Nanobody design against a bacterial MoaF-like domain-containing protein

Target, the MoaF-like domain-containing protein: MATKATSPLDAGQVMEINFQPFTPRITVHSEHELTVEIVSGDNVGFSDTVEYEAVKIRDNLVLLSWQEHIGSTIVHVLDFYSMEANTVVTPAKGGVMRLKGRIENH

Starting nanobody, numbered sequentially rather than by an antibody scheme: EVQLVESGGGLVQPGRSLTLSCAASGSIPSDMIMGWYRQAPGKQRELVAAIDDDRTNYADSVKGRFTISRDNAKNSIYLQMNSLRPEDTALYYCARRRNVYPPNDYWGQGTQVTVSS

The predicted pose of the binder on its target:
């Protein structure tokens, strides 16, 4: 039996997280790659394709994280039961951002 | 504190070109994302082009026509706009940010681009 990385997120899965006043769309490409794109708010169209890690904490609860190419670290706690996300953004320089949003499937 | 000042807007005919410039009054570290945004009447402000260090990102509607560039020695970014169309008419802003998620740290006041026959 070969050992391989397994993500609780499926390739082709698309979700949006409405943080108000902006919404990223996350498109999962594989077990280790996704694209994040801002689809509503002041910065529509901004995107990055990143290598991600996802851990199933328990049924319906996923810890999703990645580092942006510019060095920021993004951590989402995704609760698919309540459809809520709690997110921390740590830029390479500057203050941490804390966001709460609603998960919307598409 | 950083101030961003756009210039180069104006009235042009369809098919023509313009170059927008954005000059920063303070140092802009190379690990910041700089971008051009636009807002047409009645629409949300949208990203046109962004540059971080050595990567560029463009809105689909401008790919192949617009080019963002950076001159670190002049603390400036530029937007070369070719093959302009009436739908490119908007107030164009320069902005800076630290990460993909908003908000931007600093915004310019904008420069108007109007494309009409």
């Amino acid at each position: 039996m070969a050992t391989k990385a397994t993500s609780p997120l499926d390739a082709g899965q698309v979700m949006e997280i409405n943080f108000q006043p902006f919404t990223p769309r996350i498109t999962v490409h594989s077990e280790h790659e996704l694209t994040v794109e801002i689809v509503s708010g002041d910065n529509v169209g901004f995107s990055d394709t990143v290598e991600y890690e996802a851990v199933k904490i328990r049924d319906n609860l996923v810890l999703l994280s990645w580092q942006e190419h510019i060095g920021s670290t993004i951590v989402h706690v995704l609760d698919f039961y309540s459809m809520e996300a709690n997110t921390v953004v740590t830029p390479a320089k500057g203050g941490v951002m804390r966001l709460k949003g609603r998960i919307e499937n598409h | 504190e950083v101030q961003l000042v756009e210039s180069g807007g104006g009235l042009v005919q369809p098919g023509r070109s313009l170059t927008l410039s954005c000059a920063a009054s303070g140092s802009i570290p190379s690990d910041m994302i700089m971008g051009w945004y636009r807002q047409a009447p009645g629409k949300q402000r949208e990203l046109v082009a962004a540059i971080d260090d050595d990567r560029t990102n463009y809105a689909d509607s401008v790919k192949g026509r617009f080019t963002i560039s950076r001159d670190n020695a002049k603390n400036s970014i530029y937007l070369q706009m070719n093959s302009l169309r009436p739908e490119d008419t908007a107030l164009y802003y320069c902005a800076r940010r630290r990460n993909v998620y908003p908000p931007n740290d600093y915004w310019g006041q904008g420069t108007q681009v109007t494309v009409s026959s």

All structures and binding outcomes described here were computed predictions, not measurements.

Round 1 combined N57->D in CDR2 with Y101->R in CDR3. Predicted affinity declined from that of the starting design. Neither sequence could be placed reliably on the target, so no contacts could explain the decline, and the starting design was retained.

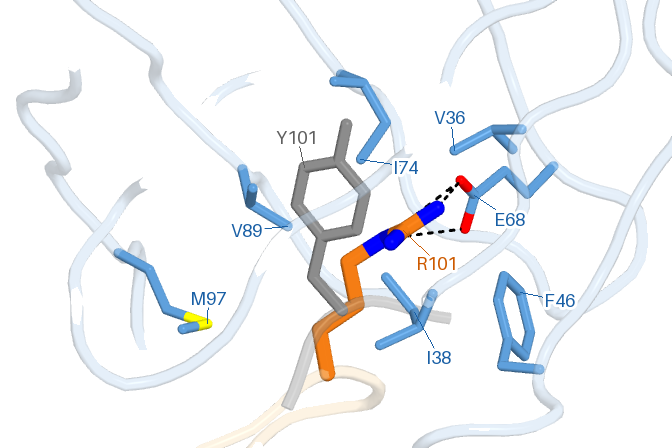
Y101->R near target F46, E68 and I74, with the old side chain gray, the new one orange and target residues blue. The close-ups each come from a single predicted structure, whose polar contacts are dashed; the discussion ignores those that don't recur across predictions.

Round 2 paired R55->G in CDR2 with Y101->R. This variant was predicted to bind less strongly than the starting design. Its position on the target was again uncertain, leaving no structural explanation, and both substitutions were dropped.

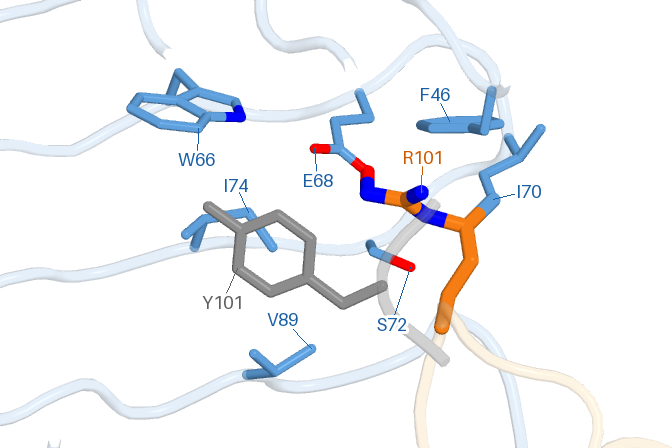
Y101->R near target W66, E68, I70 and I74.

Round 3 made the single CDR3 substitution P102->E. Compared with the starting design, it was predicted to enhance affinity greatly. The binder now took up a well-defined position, with its E102 lying against target M97. Proline restricts the backbone and lacks an amide hydrogen, so its removal may have let CDR3 adopt a shape that fitted the site. P102->E was carried forward.

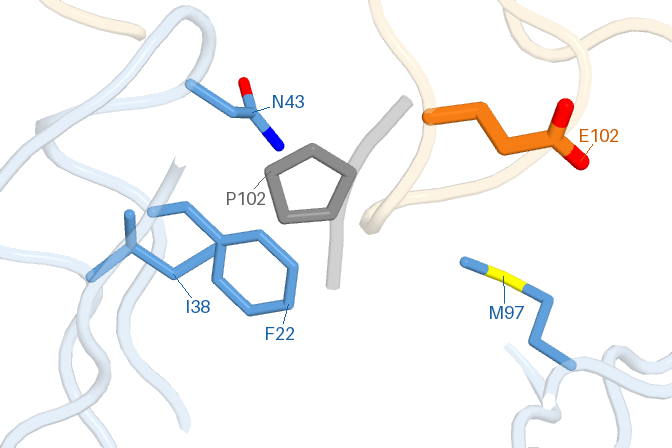
P102->E with target F22, I38, N43 and M97.

Round 4 tried N104->P in CDR3. With it, the binder ranked alongside the best design so far in predicted binding. The backbone of binder N104 had hydrogen-bonded to target D42, whereas proline only grazed that residue. Binder V100 gained contact with target I70, which perhaps offset the lost bond. The substitution was not adopted in this round.

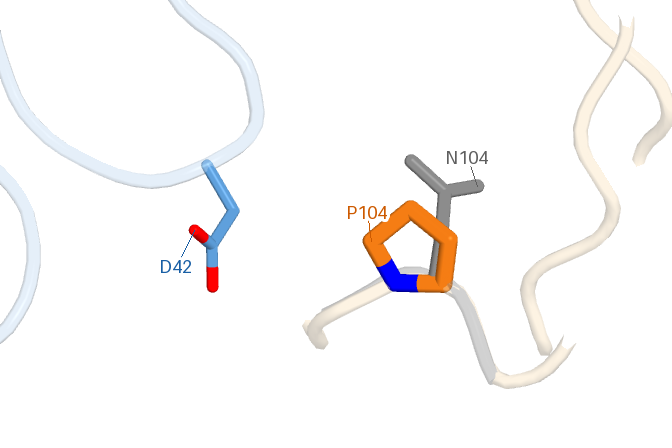
N104->P beside target D42.

Round 5 introduced R97->H and V100->Q, both in CDR3. Modelled engagement of the target waned. Binder R97 had formed a salt bridge with target D42 and hydrogen bonds to the D42 backbone and target N43, but the shorter histidine scarcely reached N43. Binder Q100 kept valine's backbone bond to target N43 and contact with F46, adding packing against target I38 and N43 and a hydrogen bond to E68. Binder L47 lost contact with target G45. The losses apparently outweighed the gains, although neither substitution was isolated, and both were dropped.

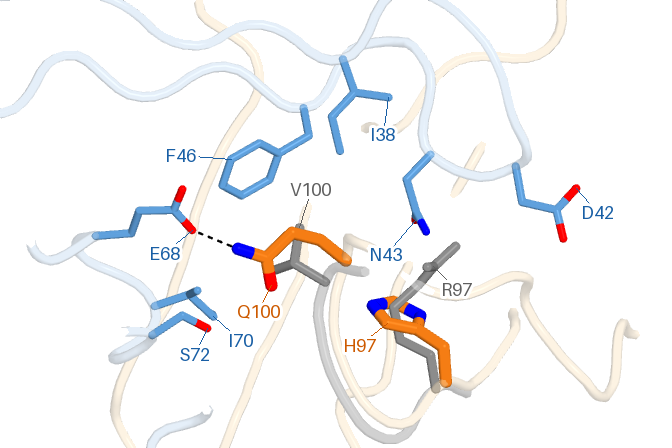
R97->H and V100->Q with target D42, N43, F46 and E68.

Round 6 placed A50->R in CDR2. Once it was in the sequence, predicted affinity was much lower. Alanine had only brushed target I70, while arginine lay against target F46 and hydrogen-bonded to the backbone of S47. The binder shifted, losing the backbone bond from its S30 to target K93, along with the packing of its Q44 and the backbone pairing of its L47 with target V44. There was probably no room for so long a side chain in the earlier arrangement, and alanine stayed.

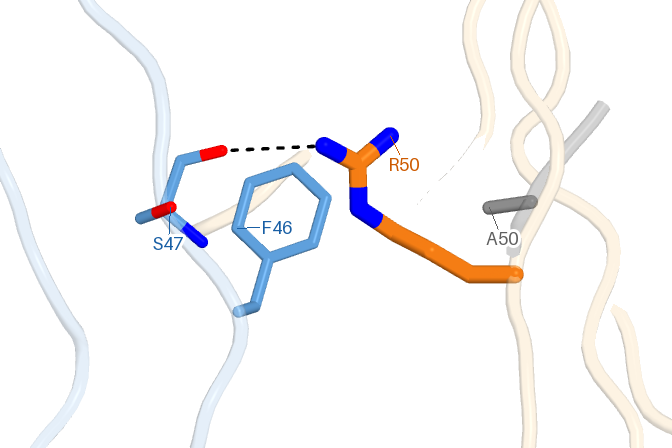
A50->R with target F46 and S47.

Round 7 combined T56->W in CDR2 with N104->K. The affinity prediction was a decline from the best design so far. Tryptophan, like threonine, made only glancing contact with target H69 and I70. Lysine kept the backbone hydrogen bond to target D42 and added packing and a salt bridge there. These seemingly favorable contacts did not explain the result, and the pair was discarded.

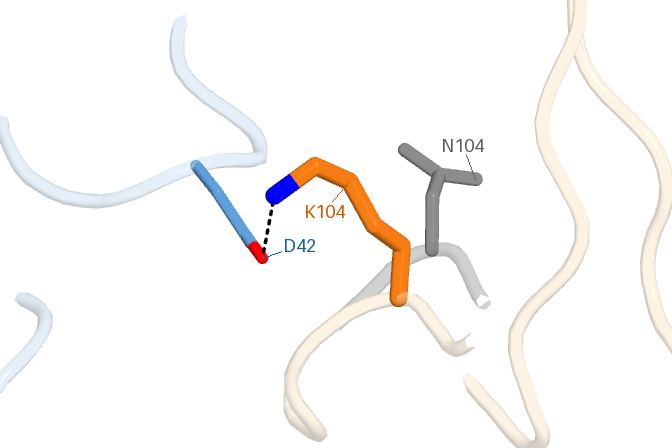
N104->K beside target D42.

Round 8 paired R55->K with Y101->R. The variant was expected to bind about as strongly as the best design so far. Binder K55 gave up arginine's hydrogen bond to the backbone of target I70, but lay against I70 and G71 and avoided the close approach to positively charged target K93. Binder R101 exchanged tyrosine's hydrogen bond with target E68 for a salt bridge and lost packing against target I38 and E68. Gains and losses may have cancelled, and neither substitution was kept.

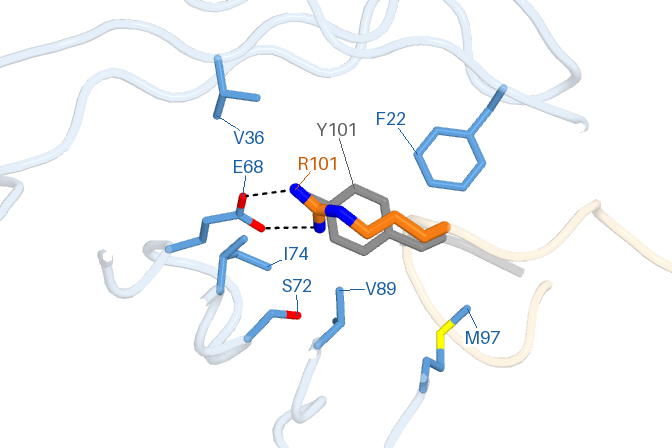
Y101->R among target F22, E68, I74, V89 and M97.

Round 9 tested D52->I in CDR2. Relative to the best design so far, it was predicted to enhance affinity. Aspartate had rested against target I70 and formed a salt bridge with K93, and isoleucine retained only the I70 contact. Binder R55 gained contact with target G71 but lost its bond to the I70 backbone, and binder S30 lost its bond to target K93. A nonpolar neighbor for target I70 was plausibly worth more than these polar links, since partly burying a carboxylate strips away its water. D52->I was carried forward.

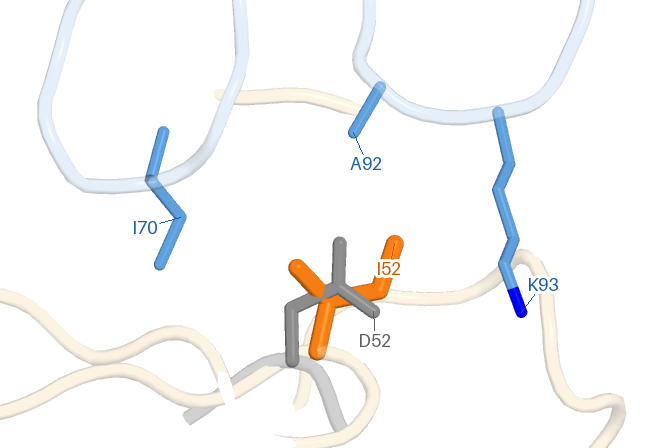
D52->I with target I70, A92 and K93.

Round 10 made the CDR1 substitution I33->L. With it, the binder ranked below the best design so far in predicted binding. Both side chains only skimmed target I70. Elsewhere, binder R97 lost its salt bridge and hydrogen bond with target D42, and binder L47 came away from target G45. The different branching may have disturbed neighboring binder residues, and isoleucine was retained.

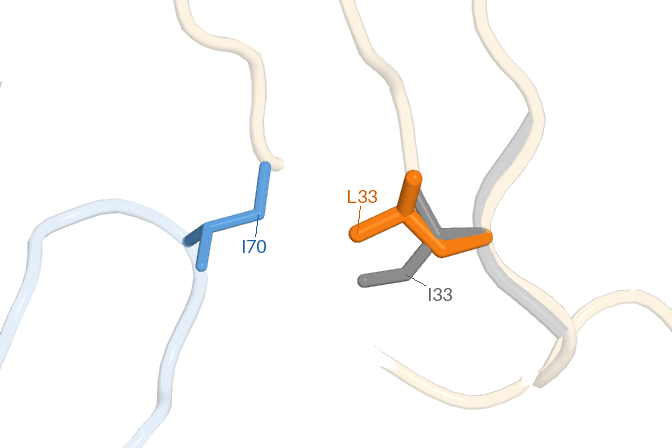
I33->L beside target I70.

Round 11 tested Y101->R alone. Computed engagement of the target weakened. Tyrosine had sat among target F22, I38, I74, V89 and M97, also touching and hydrogen-bonding to E68. Arginine formed a salt bridge with E68 but no longer packed against it or I38. In this sequence, the charge pair seemingly did not repay the loss of an aromatic ring in a largely hydrophobic pocket, and tyrosine stayed.

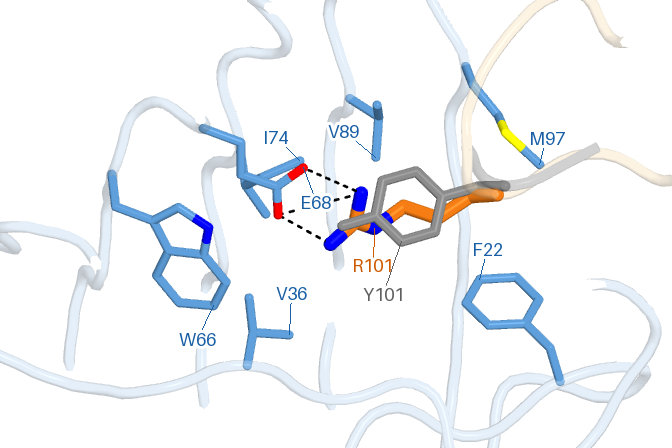
Y101->R with target F22, W66, E68, I74 and M97.

Round 12 combined N57->F with R97->K. With both in the sequence, expected affinity was lower. Phenylalanine lay against target F46 and S47 but could not reproduce asparagine's hydrogen bond to the S47 backbone. Lysine held on to target N43 but lost arginine's links to D42. Binder E102 gained a backbone bond to target N43, while binder L47 lost contact with target G45. Either substitution could have caused the decline, and both were dropped.

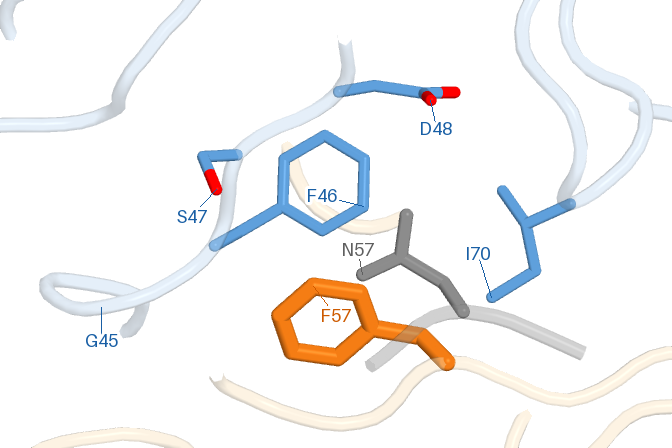
N57->F with target G45, F46, S47 and D48.

Round 13 introduced P29->V in CDR1 with N99->D and N104->P in CDR3. Predicted affinity improved over the best design so far. Binder D99 kept asparagine's contact with target P91, adding a hydrogen bond to target S72 and packing against M97. Binder P104 rested on target D42 in place of the earlier backbone bond. Binder position 29 had no lasting target contact in either form, and binder D31 lost contact with target K93. Since N104->P had been neutral earlier, D99 was a plausible contributor, but it was not isolated. All three were carried forward.

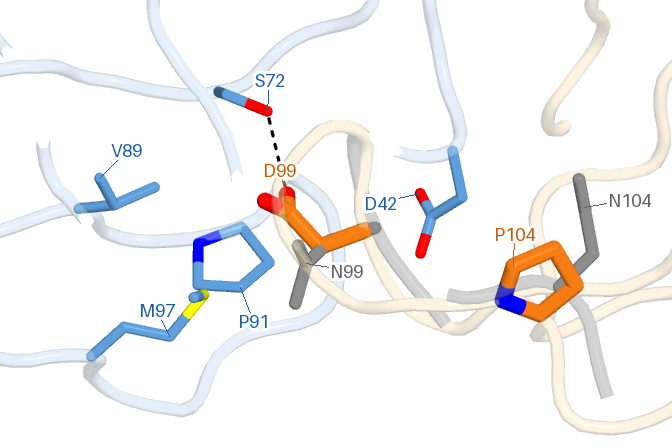
N99->D and N104->P with target D42, S72, P91 and M97.

Round 14 paired I52->G with V100->L. This variant was predicted to bind far less strongly. Binder I52 had been lying against target I70 and K93, and glycine left almost none of that contact. Leucine preserved valine's backbone bond to target N43 and contact with F46 while also reaching I70, and binder R97 lost its bond to the backbone of target D42. Lost packing at binder position 52 or crowding at 100 could have been responsible. Neither substitution was kept.

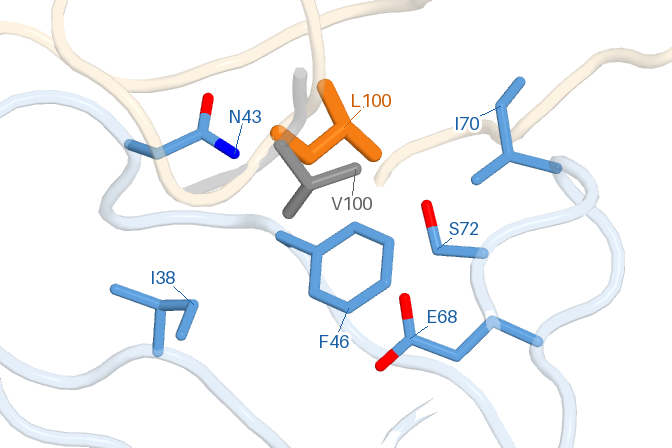
V100->L with target I38, N43, F46 and I70.

Round 15 tried V100->Y alone. Compared with the best design so far, it was predicted to reduce affinity sharply. Tyrosine contacted target F46 and I70, but the backbone hydrogen bond to target N43 disappeared. Binder R97 also lost its links to target D42, and binder L47 its contact with target G45. The ring was probably too bulky to let CDR3 sit closely against this target loop, and valine stayed.

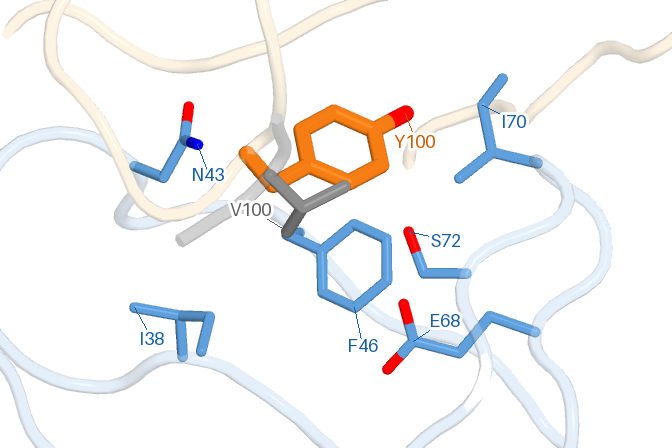
V100->Y with target N43, F46, E68 and I70.

Round 16 combined R97->M with Y101->R. With these, the binder ranked above the best design so far in predicted binding. Methionine gave up the links to target D42 and only grazed N43. Binder R101 formed a salt bridge with target E68 and lay against F22, I74 and V89, without tyrosine's packing against I38, E68 and M97. Binder I33, I52 and R98 gained packing against target I70, A92 and P91, respectively, while binder Y37 and L47 lost theirs against target N43 and G45.

Because Y101->R alone had been unfavorable, its effect appeared to depend on the surrounding sequence. Removing the charge at binder position 97, with D99 now present, may have helped CDR3 accommodate a new arginine. Both substitutions were carried forward.

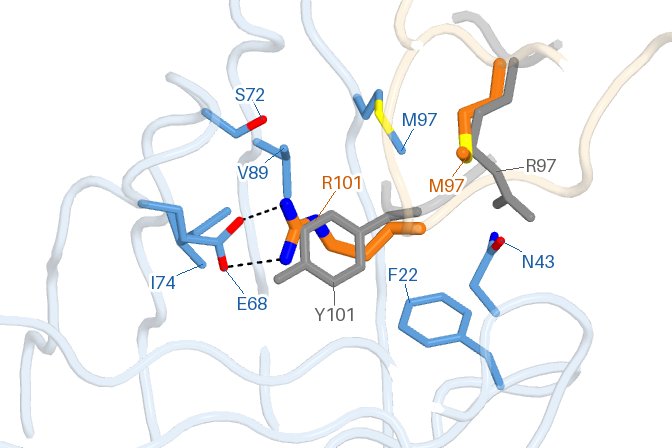
R97->M and Y101->R with target F22, N43, E68, I74 and V89.

Round 17 made the CDR3 substitution R98->K. Modelled engagement of the target persisted essentially unchanged. Arginine had contacted target P91 and M97, and lysine kept only P91, suggesting that the M97 contact from this position mattered little. Arginine was retained.

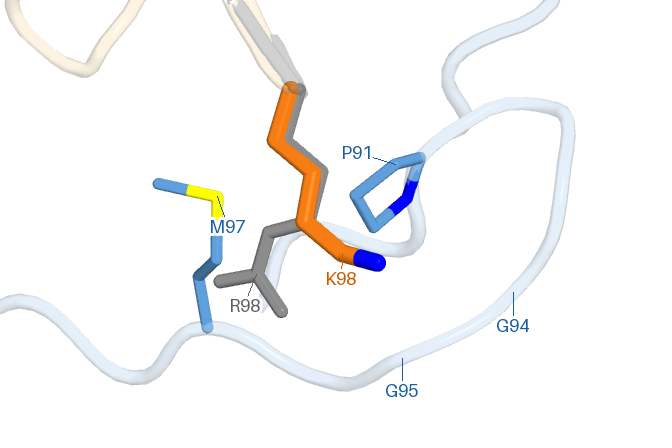
R98->K with target P91, G94, G95 and M97.

Round 18 introduced R55->M, D99->M and P104->R. Once they were in place, predicted affinity was far lower. The binder could no longer be positioned reliably, so its new contacts were unknown. Previously, binder R55 had lain along target H69, I70 and G71, binder D99 had engaged target S72, P91 and M97, and binder P104 had rested on target D42. A more positive, less constrained CDR3 was one possible cause, but the effects could not be separated. All three were dropped.

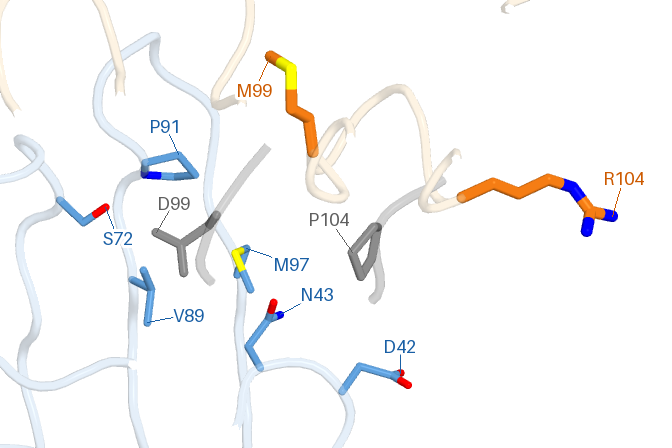
D99->M and P104->R, overlaid on the earlier design's pose, with target D42, S72, P91 and M97.

Round 19 paired R55->G with T56->I. Predicted affinity showed no real departure from the best design so far. Glycine lost arginine's packing along target H69, I70 and G71, leaving a faint touch on H69, and isoleucine remained as peripheral as threonine. Binder V100 gained contact with target I70, while binder D99 came near the like charge of target E68. The side chain at binder position 55 seemed dispensable here, but the pair was not adopted.

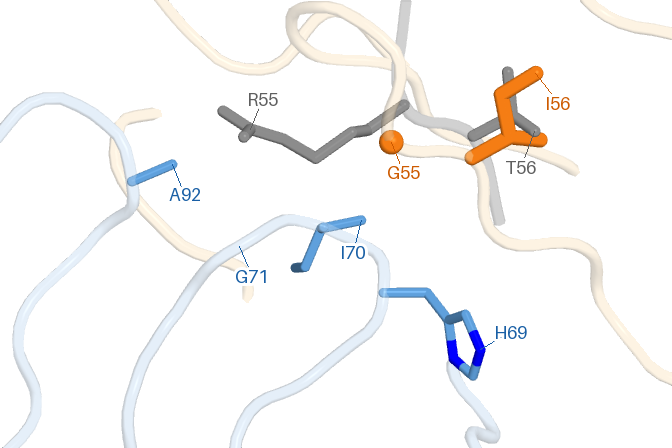
R55->G and T56->I with target H69, I70, G71 and A92.

The best design overall came from round 16 and carried P29->V, D52->I, R97->M, N99->D, Y101->R, P102->E and N104->P. It was predicted to bind far better than the starting nanobody, with a confidently modelled interface.

Final sequence: EVQLVESGGGLVQPGRSLTLSCAASGSIVSDMIMGWYRQAPGKQRELVAAIIDDRTNYADSVKGRFTISRDNAKNSIYLQMNSLRPEDTALYYCARMRDVREPPDYWGQGTQVTVSS

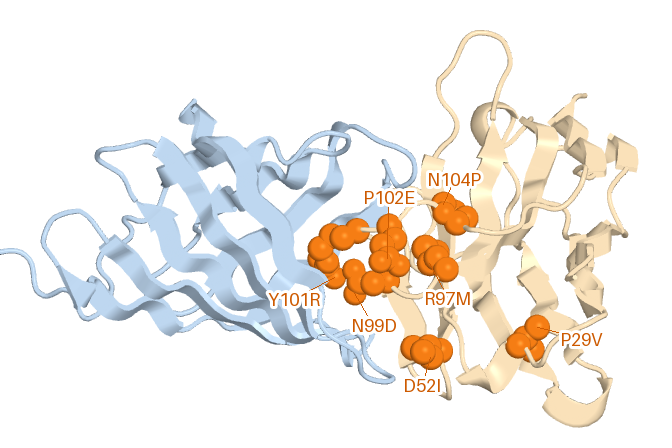
The final complex, with the target pale blue, the binder pale orange and side chains that differ from the start as orange spheres.

For this target, the predictions favored an interface centered on CDR3. Glutamate in place of proline at binder position 102 gave the clearest gain, and it ended against target M97 with a backbone bond to N43. Compact valine at binder position 100 fitted against target I38 and F46 while its backbone also bonded to N43. Binder position 101 suited a large side chain that could lie against target F22, I74 and V89 and offer E68 a polar tip, with arginine coming out ahead of tyrosine only alongside R97->M in the later sequence. Binder D99 supplied a hydrogen bond to target S72, arginine or lysine at 98 covered target P91, and binder P103 and P104 rested on target D42.

Outside CDR3, the predictions favored isoleucine at binder positions 33 and 52 around target I70, a small residue at 50, and retaining asparagine at 57 to bond with the backbone of target S47. Binder D53 paired with the charge of target K93. In the framework, binder Y37 hydrogen-bonded to target N43, and binder Q44 and L47 held target V44. The predictions argued against bulk at binder positions 50 and 100, leucine at 33, and the combinations that removed I52 or replaced D99 and P104. They did not reliably reward an added salt bridge, and tended instead to favor close nonpolar packing with intact backbone hydrogen bonds to target N43 and V44.